The starting design is a 63-residue minibinder that lays two helices against the HTH-type transcriptional repressor AseR from Clostridia.

Target sequence: MEQYYEVLKTLSDESRFKIITILLKQDLCVGGLAKQLDISKPAVSQHLQTLRKMGLVTGEKRGYFTHYIVNRALLTQVGEKLIEIASKQPDQGCLREKTGECSCQCQCTSNK

Starting binder: PKKKLKKIVKKLLSIANDVFDEAIAEKNAGDDDDDDDDDDIDRAIDFLSSFIDALEALLEKLN

The binder's first helix runs along the target from Y5 to K25, gathering L12, I15, A16 and V19 around target F17. Its second helix reaches the same ring and also covers target L24, L75, L82, I85 and A86. All structures and binding changes here come from computer prediction, not measurement. Each mutant is built on, and compared with, the best design so far, called the reference.

## E26W

Binder E26, in the first helix, forms a salt bridge with target K25. With tryptophan here, the mutant is predicted to perform worse than the reference. Its placement on the target is uncertain, but a neutral ring cannot replace the charge pairing, which may explain the loss.

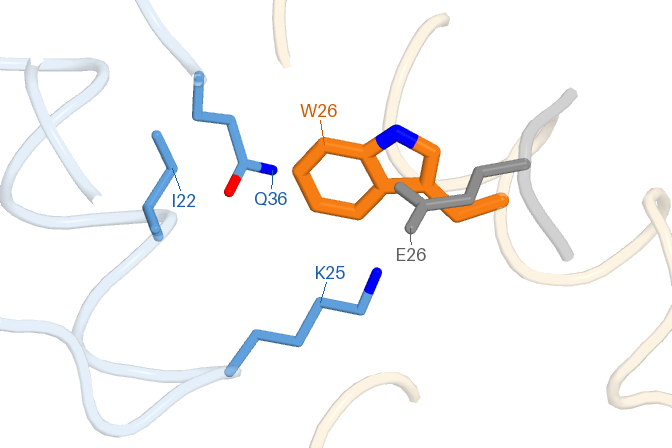
E26W near target I22, K25 and Q36, with the old side chain gray, the new one orange and target residues blue. In every panel, a dashed line is a polar contact in that particular model; some don't hold up in repeat predictions, and the text doesn't count them.

## F47W

In the second helix, binder F47 rests against target L24 and L75. The predicted effect of F47W on affinity is beneficial, and it joins the reference. Tryptophan keeps both contacts and adds target F17, so the larger ring probably fills this hydrophobic patch more fully.

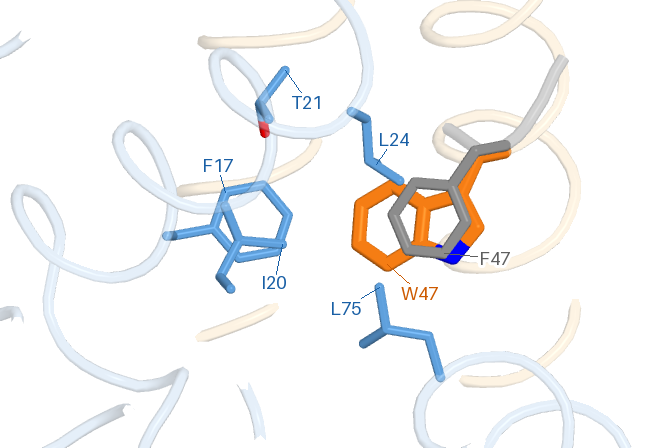
F47W among target F17, I20, T21, L24 and L75.

## L5Q

Binder L5, early in the first helix, leans on target Y5. Modelling places L5Q below the reference. No reliable bound structure emerges, though polar glutamine is plausibly a poorer partner than leucine for an aromatic ring.

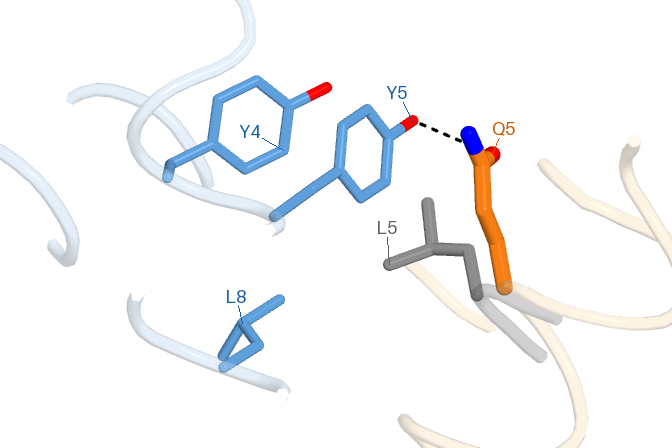
L5Q beside target Y4, Y5 and L8.

## P1S

The binder's first residue, P1, has no lasting contact with the target. With P1S in place, the mutant is expected to outperform the reference, so serine is carried forward. It makes no steady contact either. Elsewhere, binder I41 picks up target K25 while binder F51 loses target L82, an exchange that does not clearly explain the gain.

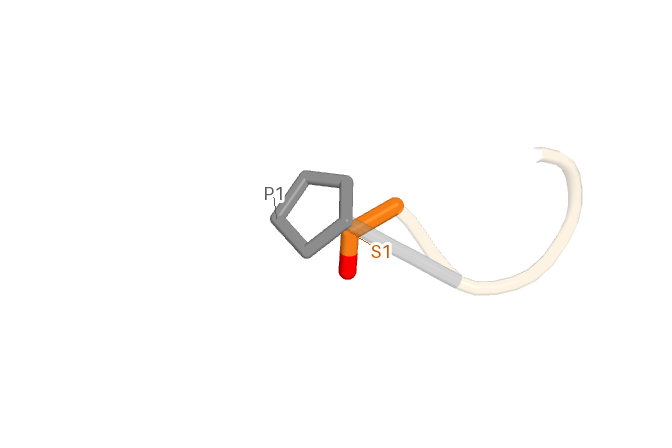
P1S, with no target residue close enough to draw.

## L12F+A54S

Binder L12 nestles among target L8, L11, S12 and F17, while A54, on the binder's second helix, meets target L82 and I83. By prediction, the double mutant should bind far less avidly than the reference. The model cannot settle on a complex. Phenylalanine may crowd a snug site, or serine may suit its hydrophobic neighbours poorly, and the two effects cannot be separated.

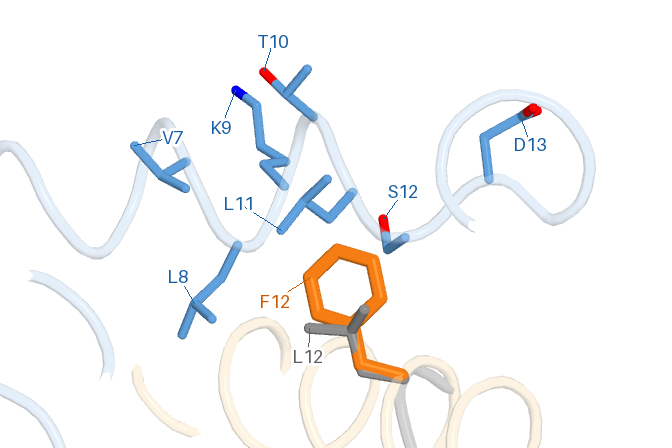
L12F, laid onto the earlier design's pose, with target V7 through D13.

## A16L+K61R

Binder A16 touches target F17. Near the end of the second helix, binder K61 lies against target I85 and A86 and hydrogen bonds to the backbone of target K88. One would expect this mutant to bind far more weakly than the reference. Its contacts are unresolved: leucine might need more room than the alanine site offers, but arginine's broader tip could also be responsible.

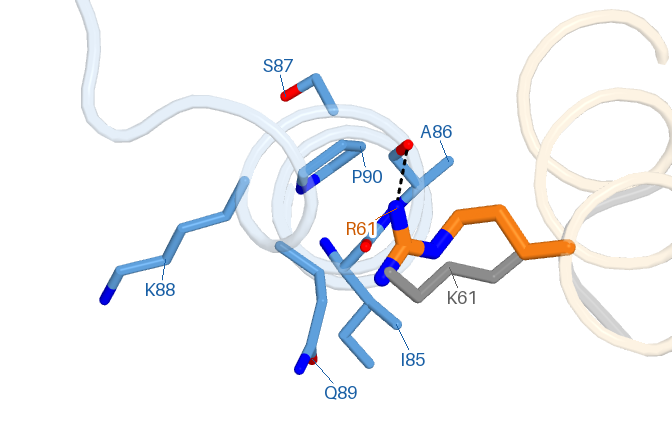
K61R alongside target I85 through P90.

## E26R+F51N

Binder E26 pairs with target K25, and binder F51 presses on target L8 and F17. The mutant is predicted to perform far worse than the reference, and it has no dependable binding geometry. Either substitution could hurt, since arginine puts a positive charge near a lysine and asparagine takes a large hydrophobic ring out of the interface.

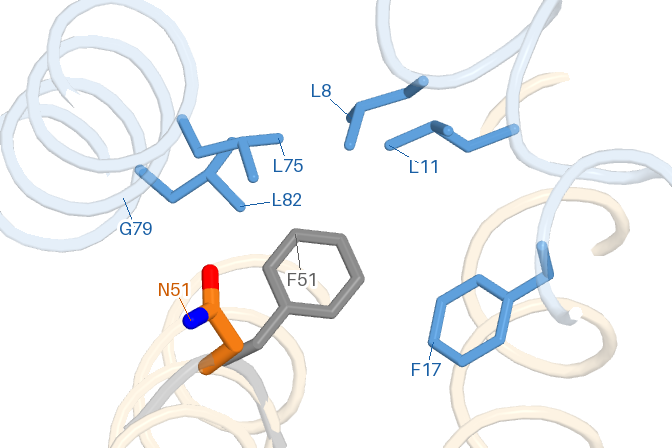
F51N, overlaid on the earlier design's pose, with target L8, L11, F17, L75, G79 and L82.

## L58S

Binder L58, late in the second helix, sits against target I85. The calculation ranks L58S far below the reference. Serine hydrogen bonds to the backbone of target L82, and binder K61 shifts its backbone bond from target K88 to A86. The new polar contact apparently cannot make up for the lost hydrophobic packing.

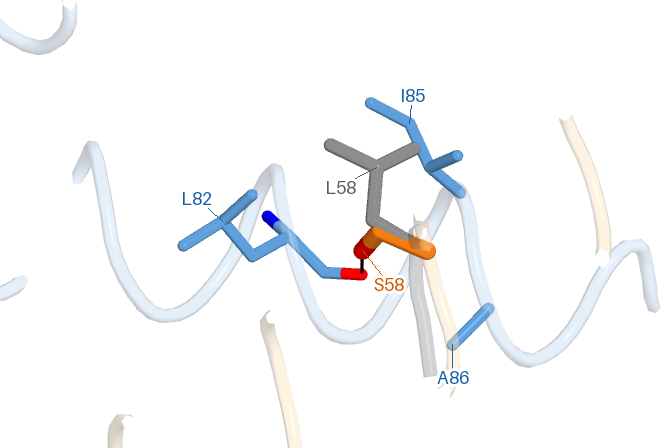
L58S near target L82, I85 and A86.

## V19T+D40A

Binder V19 contacts target F17, K18 and T21, while binder D40, in the second helix, lies against target K25. The expected effect on affinity is favorable, and both substitutions enter the reference.

Threonine retains target F17 and T21, and alanine still touches target K25. Binder R43 gains a hydrogen bond to that lysine's backbone, and binder W47 now reaches target I20. The second helix may be seating more closely, though neither substitution can be credited alone.

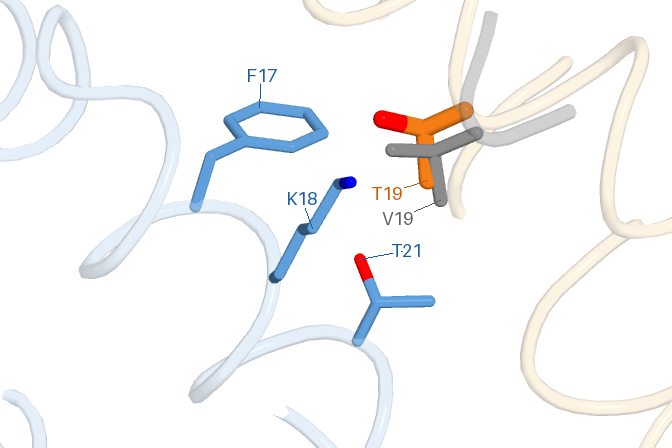
V19T facing target F17, K18 and T21.

## I15H

Binder I15 covers target S12 and D13 in a loop, plus E14 and F17 in the helix that follows. If histidine takes its place, the reference is predicted to remain the better binder.

Histidine hydrogen bonds to the backbone of target S12 but loses target D13. Binder K11 gives up its own bond to that serine, and binder R43 loses its bonds to target L24 and K25. The flat, polar ring probably fits less well than isoleucine.

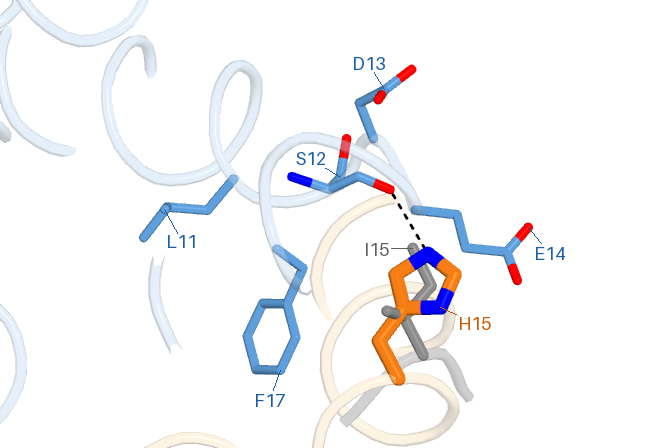
I15H with target L11, S12, D13, E14 and F17.

## A57D

Binder A57, in the second helix, only grazes target I83 and A86. The A57D mutant is expected to bind far less avidly than the reference. Aspartate just brushes target A86, and binder K61 gains a backbone bond to target I85. However, binder R43 loses both backbone bonds and binder W47 loses target I20. A charge beside this nonpolar surface may unsettle the whole helix.

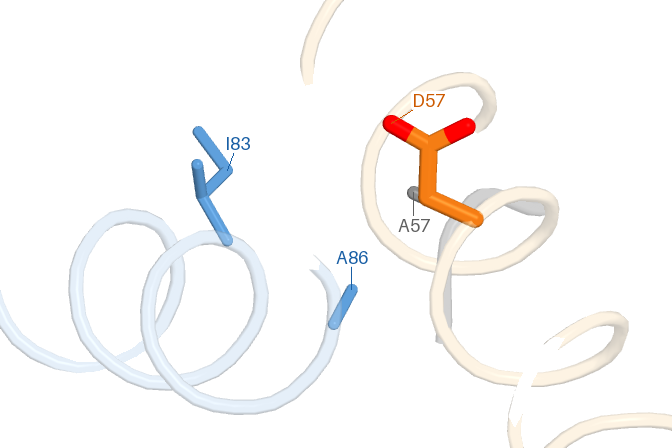
A57D next to target I83 and A86.

## L12Y+A57Y

Tyrosine replaces both binder L12, surrounded by target L8, L11, S12 and F17, and binder A57, at the fringe of target I83 and A86. One would expect much weaker binding than with the reference. The model offers no trustworthy arrangement to inspect. Crowding at binder position 12 would fit both aromatic substitutions there, but each comes with a second change.

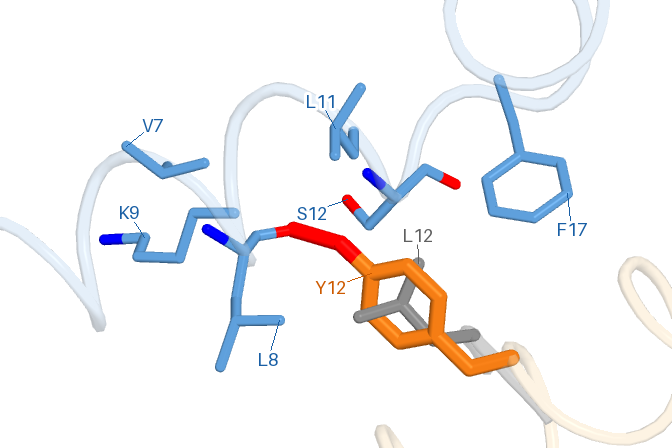
L12Y amid target V7, L8, K9, L11, S12 and F17.

## K3Y+D31G

Neither K3, in the binder's first helix, nor D31, in its connecting loop, touches the target consistently. The mutant is predicted to perform better than the reference, and both substitutions are kept. The new residues also lack steady target contacts, so the interface does not explain the improvement.

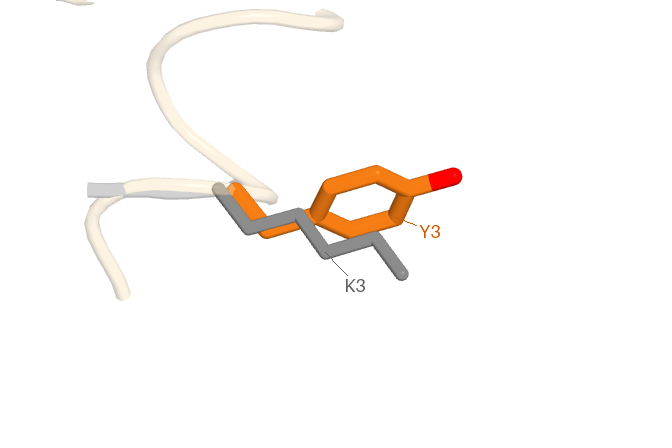
K3Y, with no target residue near enough to show.

## I15V

Binder I15 still spans target S12, D13, E14 and F17, and valine trims it by one carbon. The computed effect on affinity is strongly detrimental relative to the reference.

Valine holds only target E14 and F17. Binder L5 loses target Y5, and binder K11 and R43 lose their bonds to target S12 and K25, respectively. Binder F51 and K61 gain contacts with target L82 and A86, apparently too little to compensate. As with histidine, the likely cost is losing isoleucine's fit over the loop.

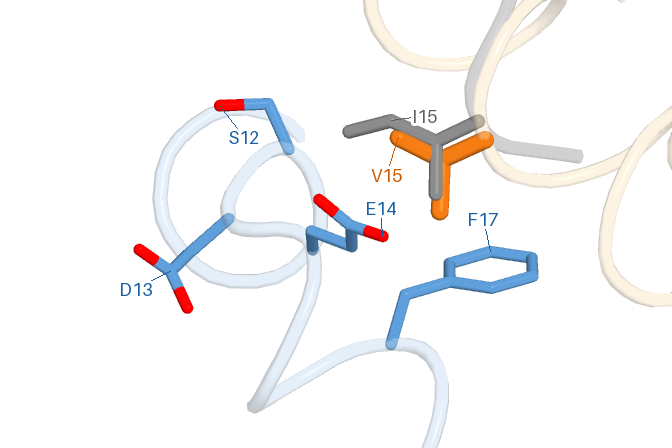
I15V against target S12, D13, E14 and F17.

## K2R

Binder K2, at the start of the first helix, has no regular partner on the target. The prediction puts K2R about level with the reference, which keeps its lysine. Arginine preserves the charge and likewise finds no partner, which probably explains the similar result.

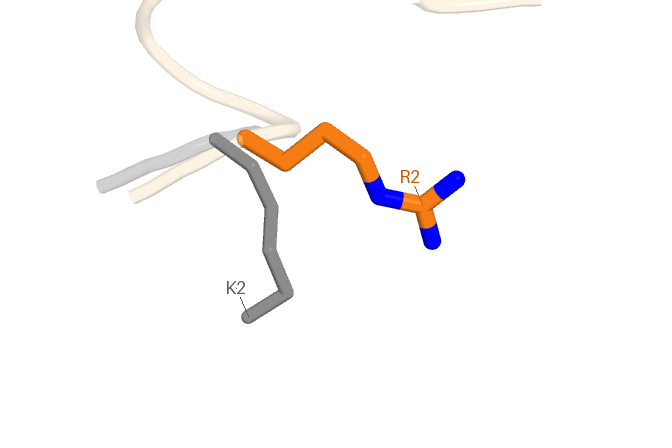
K2R, with no target residue within drawing range.

## I8T+D46N

Binder I8 packs against target Y5, L8 and K9, whereas binder D46, in the second helix, has no stable target contact. With both substitutions made, the reference is expected to stay the stronger binder. Threonine keeps only target L8, asparagine remains unengaged, and binder L58 loses target I85. Reduced packing at binder position 8 is the likelier cause, although D46N is not ruled out.

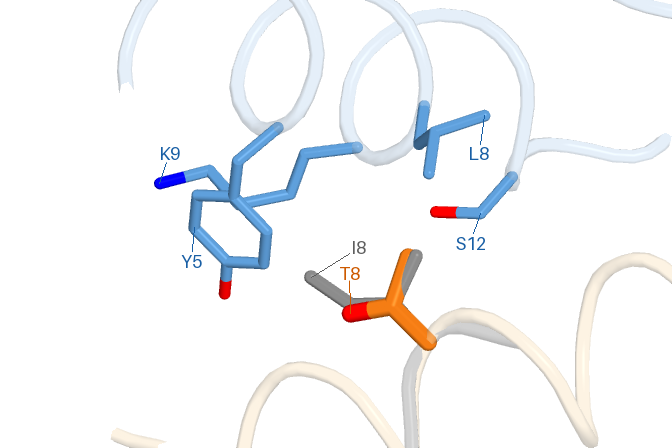
I8T near target Y5, L8, K9 and S12.

## The final design

The best design carries P1S+K3Y+V19T+D31G+D40A+F47W. It is predicted to bind far better than the start, with a confidently modelled interface.

Final binder: SKYKLKKIVKKLLSIANDTFDEAIAEKNAGGDDDDDDDDAIDRAIDWLSSFIDALEALLEKLN

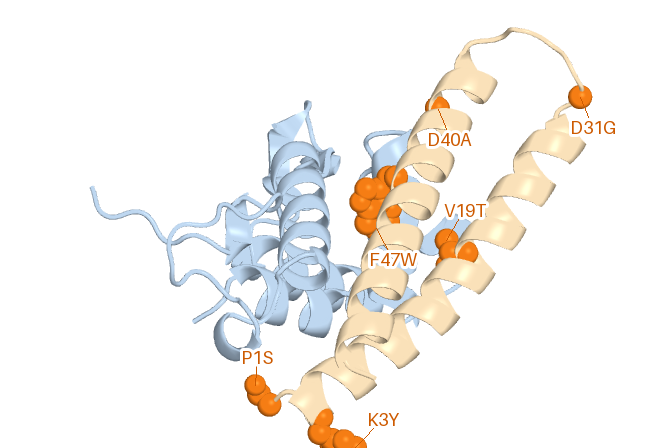
The final complex, with the target pale blue, the binder pale orange and side chains that differ from the start as orange spheres.

The predictions favor a hydrophobic core around target F17, with leucine at binder position 12, isoleucine at 15, alanine at 16, tryptophan at 47 and phenylalanine at 51. Single substitutions support binder I15 and W47 directly, while evidence for the others comes from paired changes. Further out, binder L5, probably with I8, suits target Y5, and binder L58 suits target I85.

Around that core, the favored design keeps binder E26 opposite target K25, and binder K11, R43 and K61 hydrogen bonded to the target's backbone. Threonine at binder position 19 and alanine at 40 are favored as a pair.

The predictions argue against small or polar replacements for the leucines and isoleucines tested at the interface, a negative charge at binder position 57, and losing the acid at 26. More tentatively, they discourage extra bulk at 12 and 16. At binder positions 15 and 58, they prefer a well-fitted hydrophobic side chain even to one that makes a new hydrogen bond.